# Substitutions in a minibinder against Geoglobus thioredoxin

The target is thioredoxin from Geoglobus.

Target sequence: MGLMDRLFRRGENAAGRPISVDHSSFDEILKSSRYAVVDFWGKNCPPCEAMEPILKKLAREYEGEVIFLKVNAASSQEISRRFRVKSVPAFLFFENGRLKGRRVGAMSYEAFKKWVESMMS

Starting minibinder sequence: QSFVEKLKAAKTKEEKIAVVKDLIEEIRKDDPEKVSDYLKSNGYKVLITKDDDGNYVVWIQAPDGTQYLLREEGDKIRIRAFPKYPFNQ

Predicted complex (target, then binder):
């Protein structure tokens, strides 16, 4: 079962958990999703690790509405260069496949949720 | 002696880790938001959160750039110390 099938089978619009992606699936998912948050992370990145519980909670809360993607910034350098991601963690918000906003650095759950809501309105 | 004063006085990595280990107890005793505000007012970057099991996951970055990641695992606290991460400004 492929990634797109897992994300969209039987009425699912978003997975309810963060999904790891690379160049092979990144653009397809963004074009197929109304709202997406892309988490750029890296190895040996303490604030990235601290964001994990926050992103899991948000992905669950926005299941069917906002898809949460994870991109390893170092191993997906072409994506990182395309969006000028120079430090991690970085978060990009896409609406209908178009970059609408970004935040760099760790955020609290409340700050992140407020940002997502502002991007959706 | 406050956490910030103790951390400033600590000279070795091991001494700093020992001071940071006590931070979880301060978070448990006080409102996590108050602990976070205190640290930020002293030039620290900080994120205090919980995982699905209710365990604290805490990241701080001291003004000298040293980072600490504290993770509760039941009754245990694991602490890792890091220099500045290459992708983190």
């Amino acid at each position: 079962m492929g990634l797109m099938d897992r994300l969209f089978r039987r009425g699912e619009n978003a997975a309810g958990r963060p999904i790891s992606v690379d160049h092979s699936s990144f653009d397809e998912i963004l074009k197929s999703s109304r709202y997406a948050v892309v988490d750029f992370w890296g190895k040996n990145c303490p604030p990235c690790e601290a964001m994990e519980p926050i992103l899991k909670k948000l992905a669950r809360e926005y299941e069917g509405e906002v898809i949460f993607l994870k991109v390893n910034a170092a191993s997906s350098q072409e994506i990182s260069r395309r969006f000028r991601v120079k430090s991690v963690p970085a978060f990009l918000f896409f609406e209908n496949g178009r970059l609408k906003g970004r935040r760099v650095g760790a955020m609290s759950y409340e700050a992140f949720k407020k940002w997502v809501e502002s991007m959706m309105s | 002696q406050s956490f910030v004063e103790k951390l400033k006085a600590a000279k070795t990595k091991e001494e700093k880790i020992a001071v940071v280990k006590d931070l979880i107890e301060e978070i448990r005793k006080d409102d996590p938001e108050k602990v976070s505000d205190y640290l930020k007012s002293n030039g620290y970057k900080v994120l205090i959160t919980k995982d699905d099991d209710g365990n604290y996951v805490v990241w701080i970055q001291a003004p000298d750039g040293t980072q600490y990641l504290l993770r509760e695992e039941g009754d245990k606290i694991r602490i890792r110390a890091f220099p500045k991460y290459p992708f983190n400004q």

All structures and binding effects described here, however plausible, are computed predictions rather than measurements.

## Design 1: V35E

Judged against the starting design, the V35E variant's predicted hold on the target is much firmer. Val35, in a binder loop, makes no steady contact with thioredoxin. Glu35 lies against target Lys57 and Tyr109 and forms a salt bridge with the lysine, so the gain plausibly comes from a longer side chain that brings a complementary charge within reach.

Other contacts shift as well. Binder Ser36 gains hydrogen bonds to target Glu110 and the backbone of Tyr109, and binder Thr49 gains one to the backbone of target Ala50. Binder Leu47 and Val57 lose touch with target Ser108 and Pro53, respectively. V35E is carried forward, and this design becomes the incumbent, the best so far.

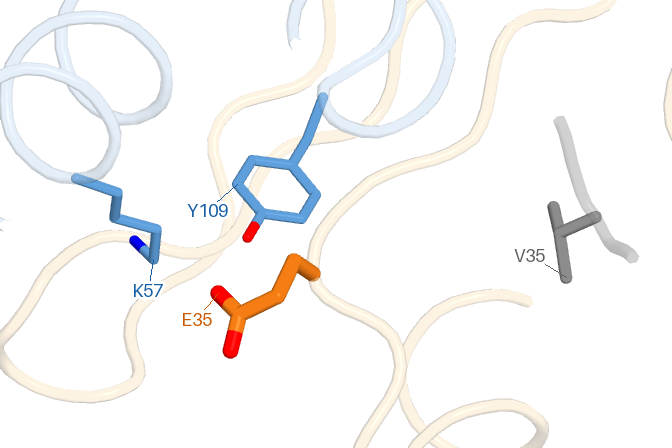
V35E beside target Lys57 and Tyr109, with the earlier binder superposed on the new pose, the old side chain in gray, the new one in orange and target residues in blue. Dashes in these pictures mark polar contacts in a single prediction; a bond that most other predictions lack is treated as absent in the text.

## Design 2: D37W and Y38F

Applied to the incumbent, D37W and Y38F together are predicted to favor binding. Both lie in the binder's first strand. Position 37 has no steady target contact as either aspartate or tryptophan. Tyr38 only grazes target Ala106 and Ser108, whereas Phe38 rests against Ala106 and Met107. Removing the hydroxyl may let the ring settle onto this largely nonpolar patch, but neither substitution is tested alone, so the credit cannot be divided. Both are retained.

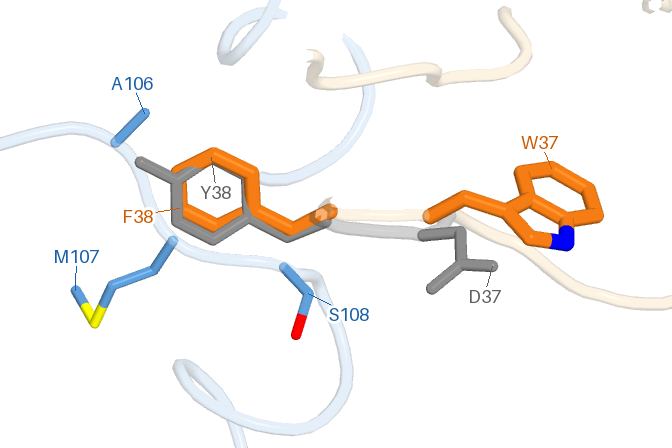
Y38F and D37W, with target Ala106, Met107 and Ser108.

## Design 3: D51E and R71Y

When introduced into the incumbent, D51E and R71Y severely impair predicted binding. In the incumbent, Asp51 on the second strand touches target Pro53, and Arg71 on the fourth forms a salt bridge with target Glu49. The variant cannot be placed reliably on the target, so its contacts are unknown. Tyrosine cannot supply the arginine's positive charge, which is a likely cost, although the longer acid at position 51 may also contribute. Neither substitution is kept.

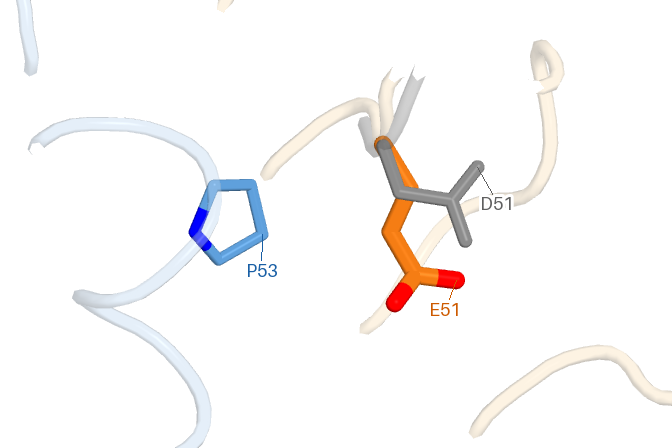
D51E beside target Pro53.

## Design 4: L47D and R71Y

With L47D and R71Y, the binder's modelled hold is far looser than the incumbent's. Leu47, on the second strand, makes nonpolar contact with target Ala50 and Met51. Aspartate would put a charge against these helix residues, where shedding its water is likely to be costly, while Tyr71 again removes a charge partner of target Glu49. No dependable pose emerges. R71Y is common to this design and the previous one, which casts suspicion on it without isolating it. The incumbent stands.

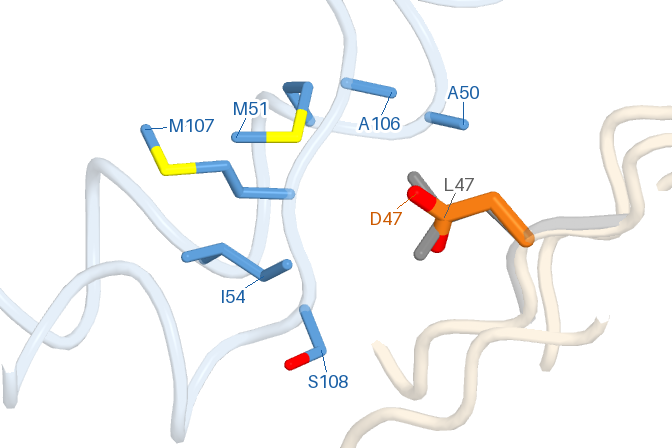
L47D superposed on the incumbent's pose, near target Ala50, Met51, Ile54 and Ala106 through Ser108.

## Design 5: Q67L

Applied to the incumbent, Q67L strongly disfavors binding in the prediction. Gln67, on the fourth strand, lies against target Pro46. Leucine might seem a natural partner for a proline ring, yet the variant's position on the target is left uncertain. The site may need a polar tip, or a side chain that branches farther from the backbone; the contacts do not settle the matter. Gln67 is retained.

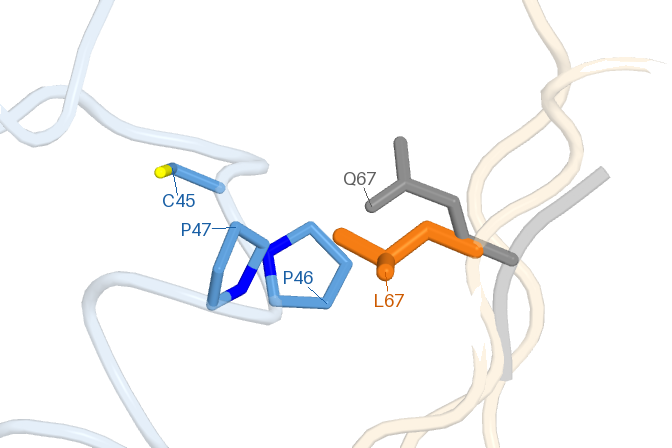
Q67L superposed on the incumbent's pose, beside target Cys45, Pro46 and Pro47.

## Design 6: S36K and R80A

Introducing S36K and R80A greatly impairs computed binding to the target. Ser36, on the first strand, hydrogen-bonds to target Glu110 and the backbone of Tyr109, while Arg80, on the fifth, provides the other salt bridge to target Glu49. The variant yields no reliable pose. Lysine could in principle pair with Glu110, but it is probably too long to reproduce serine's close approach to the backbone, and alanine cannot form a salt bridge. Either change could account for the result, and both are discarded.

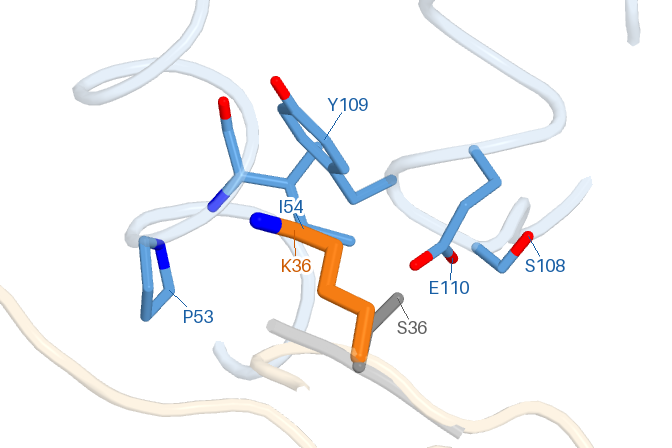
S36K superposed on the incumbent's pose, near target Pro53, Ile54, Ser108, Tyr109 and Glu110.

## Design 7: V57A

Relative to the incumbent, the V57A variant is predicted to hold the target much more loosely. Binder Val57, on the third strand, touches target Ala50, whereas Ala57 has no steady contact. The salt bridge from binder Glu35 to target Lys57 also disappears, as does the contact of binder Phe38 with target Met107, although binder Ser36 gains one with target Ile54. The two missing methyl groups appear to fill space against the target helix and help seat the surrounding sheet. Val57 stays.

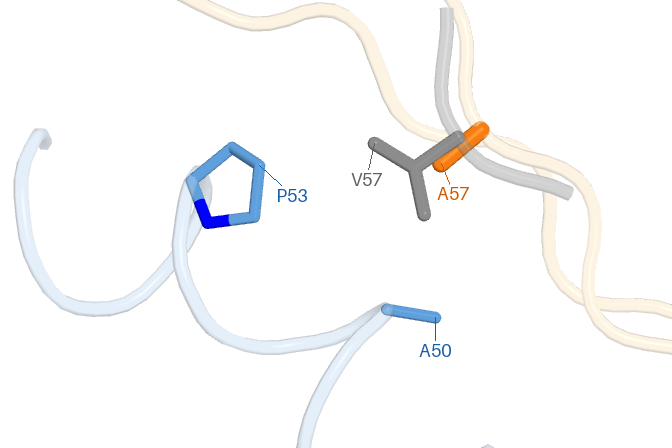
V57A beside target Ala50 and Pro53.

## Design 8: E35A

Applied to the incumbent, E35A is expected to disfavor binding heavily. Alanine has neither the charge to pair with target Lys57 nor the length that lets Glu35 lie along Lys57 and Tyr109, and the complex cannot be modelled with confidence. Since valine and alanine both fare much worse than glutamate, this loop position appears to need more than a small nonpolar group. Glu35 is kept.

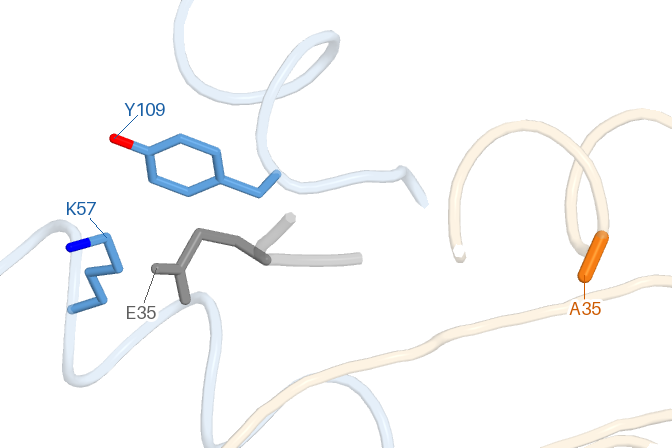
E35A superposed on the incumbent's pose, beside target Lys57 and Tyr109.

## Design 9: F38L

When introduced into the incumbent, F38L impairs predicted binding. Phe38 sits against target Ala106 and Met107, whereas Leu38 only brushes these residues and Ser108. Hydrophobicity alone therefore seems insufficient: the broad, flat ring probably covers this target loop in a way that the shorter, branched leucine cannot. The incumbent is unchanged.

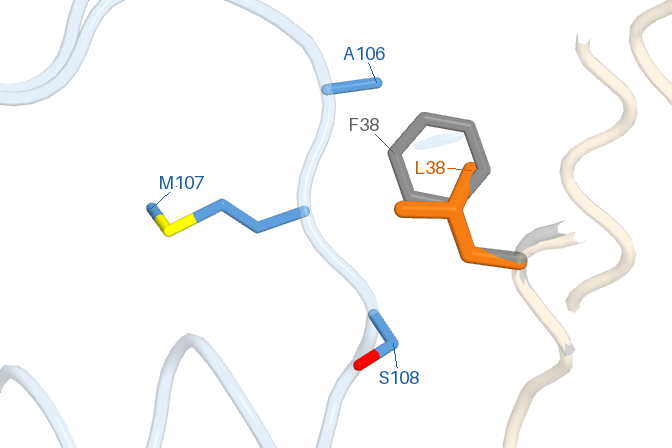
F38L beside target Ala106, Met107 and Ser108.

## Design 10: F82Q

Judged against the incumbent, the F82Q variant's computed hold is far looser. Phe82, on the fifth strand, contacts target Asn44 and Pro46, and with glutamine in its place no trustworthy pose is found. Aromatic faces associate well with proline rings, and a flexible polar amide is probably a poor replacement for that surface. The substitution is dropped.

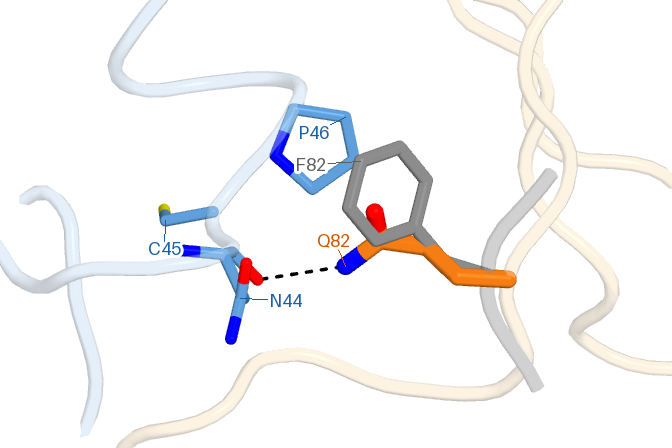
F82Q beside target Asn44, Cys45 and Pro46.

## Design 11: T49Y and R71K

Applied together, T49Y and R71K strongly disfavor predicted binding. Binder Thr49, on the second strand, hydrogen-bonds to the backbone of target Ala50 and nestles against Pro53 and Ile54, a site that tyrosine may be too bulky to occupy. Lysine preserves the charge of Arg71 but has a shorter reach and fewer ways to hydrogen-bond with target Glu49. The variant's placement is unresolved and the two effects cannot be separated. Neither substitution is carried forward.

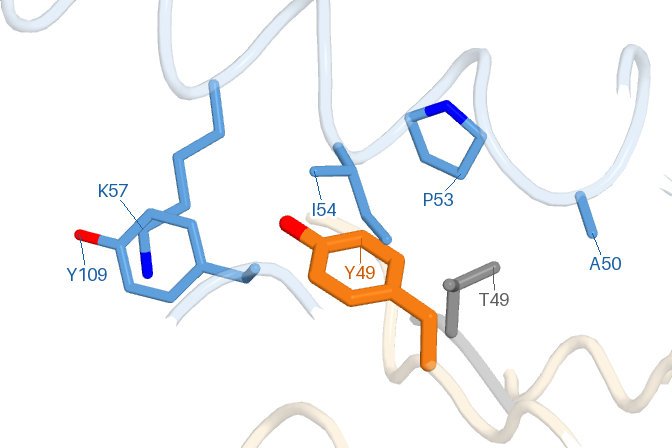
T49Y near target Ala50, Pro53, Ile54, Lys57 and Tyr109.

## Design 12: K45T

When introduced into the incumbent, K45T improves modelled binding to the target. Neither Lys45 nor Thr45, on the binder's second strand, makes steady contact with thioredoxin. Elsewhere, binder Gln89 gains a contact with target Ser87, and binder Phe38 loses its contact with target Met107. These shifts do not clearly explain the gain. Threonine is well suited to β-strands and may steady the binder's sheet, an indirect effect that remains conjecture. This design becomes the incumbent.

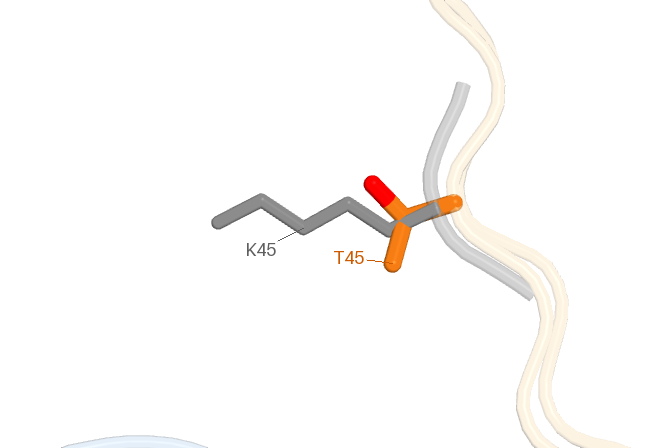
K45T, with no target residue close enough to be drawn.

## Design 13: F82L

Compared with the new incumbent, the F82L variant has a much looser predicted hold. Leu82 still touches target Asn44 and Pro46, as Phe82 does, and the only contact lost is between binder Gln89 and target Ser87. That says little about the size of the effect. Taken with F82Q, however, the result suggests that the aromatic ring's size and shape matter, since neither a polar nor an aliphatic side chain replaces it. Phe82 remains.

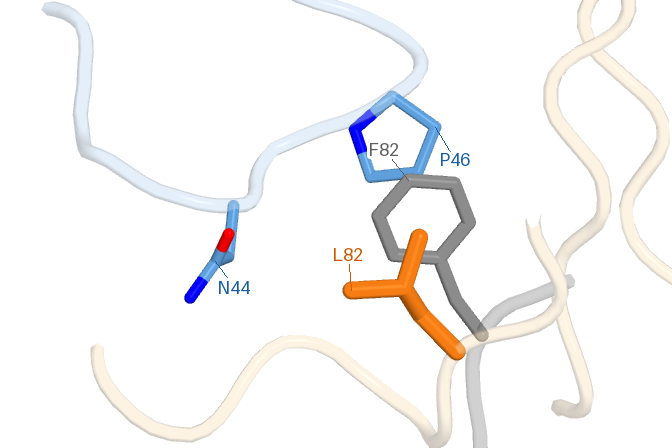
F82L beside target Asn44 and Pro46.

## Design 14: E35D and T49I

Applied to the incumbent, E35D and T49I are computed to disfavor binding sharply. Asp35 keeps the salt bridge to target Lys57 but, one methylene shorter than glutamate, no longer lies against Lys57 and Tyr109. Ile49 still contacts target Pro53 and Ile54 but lacks threonine's hydroxyl, and the hydrogen bond to the Ala50 backbone is gone.

Binder Phe38 also parts from target Ala106, and binder Leu47 from target Ala50 and Met51. Two seemingly conservative changes thus appear to unseat a wider part of the interface, though their individual shares are unknown. Both are rejected.

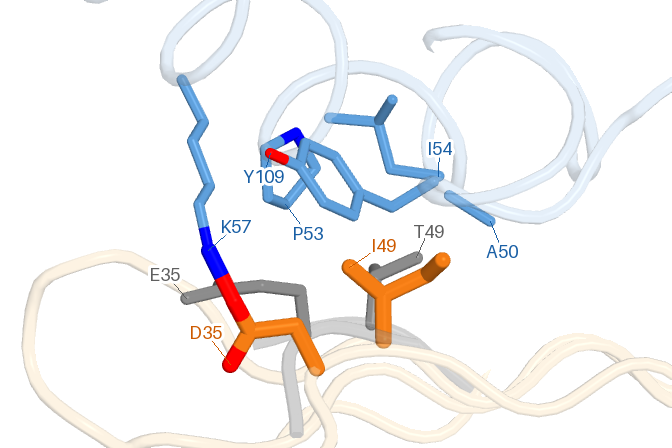
T49I and E35D, with target Ala50, Pro53, Ile54, Lys57 and Tyr109.

## Design 15: D52E and Q67E

Introducing D52E and Q67E has essentially no effect on predicted binding. Asp52, in a binder loop, forms a salt bridge with target Arg60, and the longer Glu52 pairs with both Lys56 and Arg60. Glu67 touches target Pro46 as Gln67 does, while the contact of binder Gln89 with target Ser87 is lost.

The added salt bridge brings no net benefit, perhaps because exposed ion pairs compete with water, or because the two substitutions offset each other. Glutamate shares glutamine's shape and polar tip, which may explain why it is tolerated here when leucine is not. The incumbent is retained.

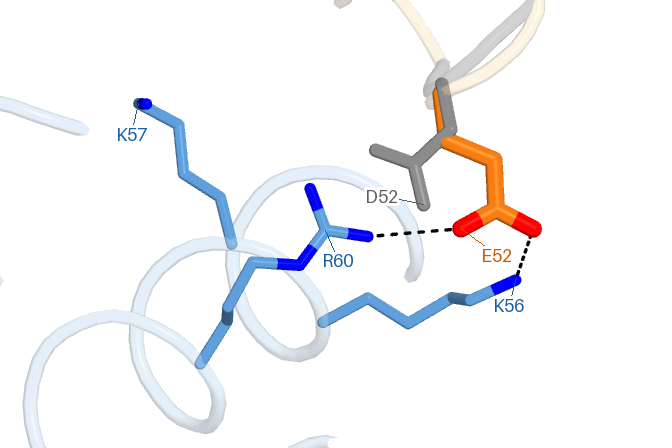
D52E near target Lys56, Lys57 and Arg60.

## Design 16: W59F

Judged against the incumbent, the W59F variant's expected hold is looser. Trp59, on the third strand, spans target Pro46, Pro47 and Ala106. Phe59 keeps both prolines but no longer reaches Ala106, suggesting that the larger indole is needed to bridge the helix and the neighboring loop. Binder Phe38 regains target Met107, while binder Asp51 and Gln89 lose target Pro53 and Ser87, respectively. Trp59 is kept.

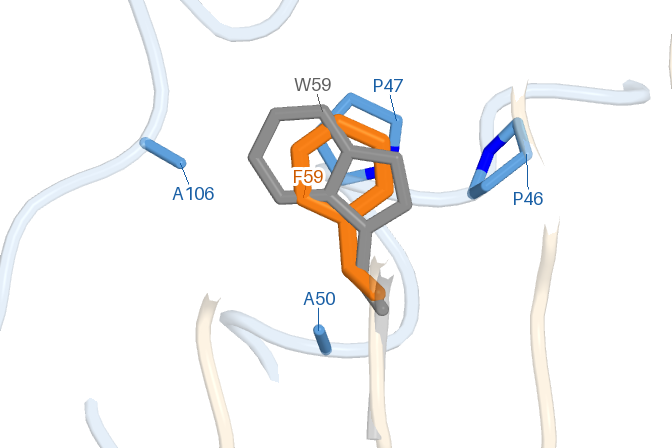
W59F beside target Pro46, Pro47, Ala50 and Ala106.

## The resulting binder

The best design overall is design 12, which carries V35E, D37W, Y38F and K45T. It is predicted to bind much better than the starting design, and its interface is modelled with confidence.

Final sequence: QSFVEKLKAAKTKEEKIAVVKDLIEEIRKDDPEKESWFLKSNGYTVLITKDDDGNYVVWIQAPDGTQYLLREEGDKIRIRAFPKYPFNQ

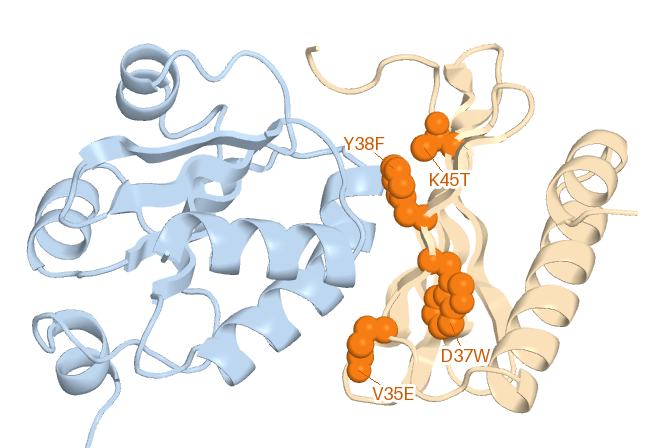
The whole final complex, with the target in pale blue, the binder in pale orange and the side chains that differ from the start as orange spheres.

## What the predictions favor against this thioredoxin

The predictions favor a binder sheet that covers the target's prolines and adjacent loop with aromatic rings: Phe82 at target Asn44 and Pro46, Trp59 across Pro46, Pro47 and Ala106, and Phe38 at Ala106 and Ser108. Binder Val57 needs enough nonpolar bulk to reach target Ala50, which binder Leu47 also contacts, along with Met51. At binder position 67, glutamine is favored, and glutamate is tolerated at least alongside D52E.

The best-supported polar feature is binder Glu35, which combines a salt bridge to target Lys57 with enough length to lie against Tyr109. Small hydroxyl-bearing residues at binder positions 36 and 49 hydrogen-bond to the target backbone, and binder Arg71 and Arg80 pair with target Glu49. These four and Leu47 seem worth preserving, although each is changed only in combination. Away from direct contact, threonine is preferred to lysine at binder position 45.

The changes to avoid are shrinking the aromatic side chains at binder positions 38, 59 and 82, trimming Val57 or Glu35 to alanine, and placing leucine at position 67. An extra salt bridge toward target Lys56 shows no net predicted advantage in the one design that makes it.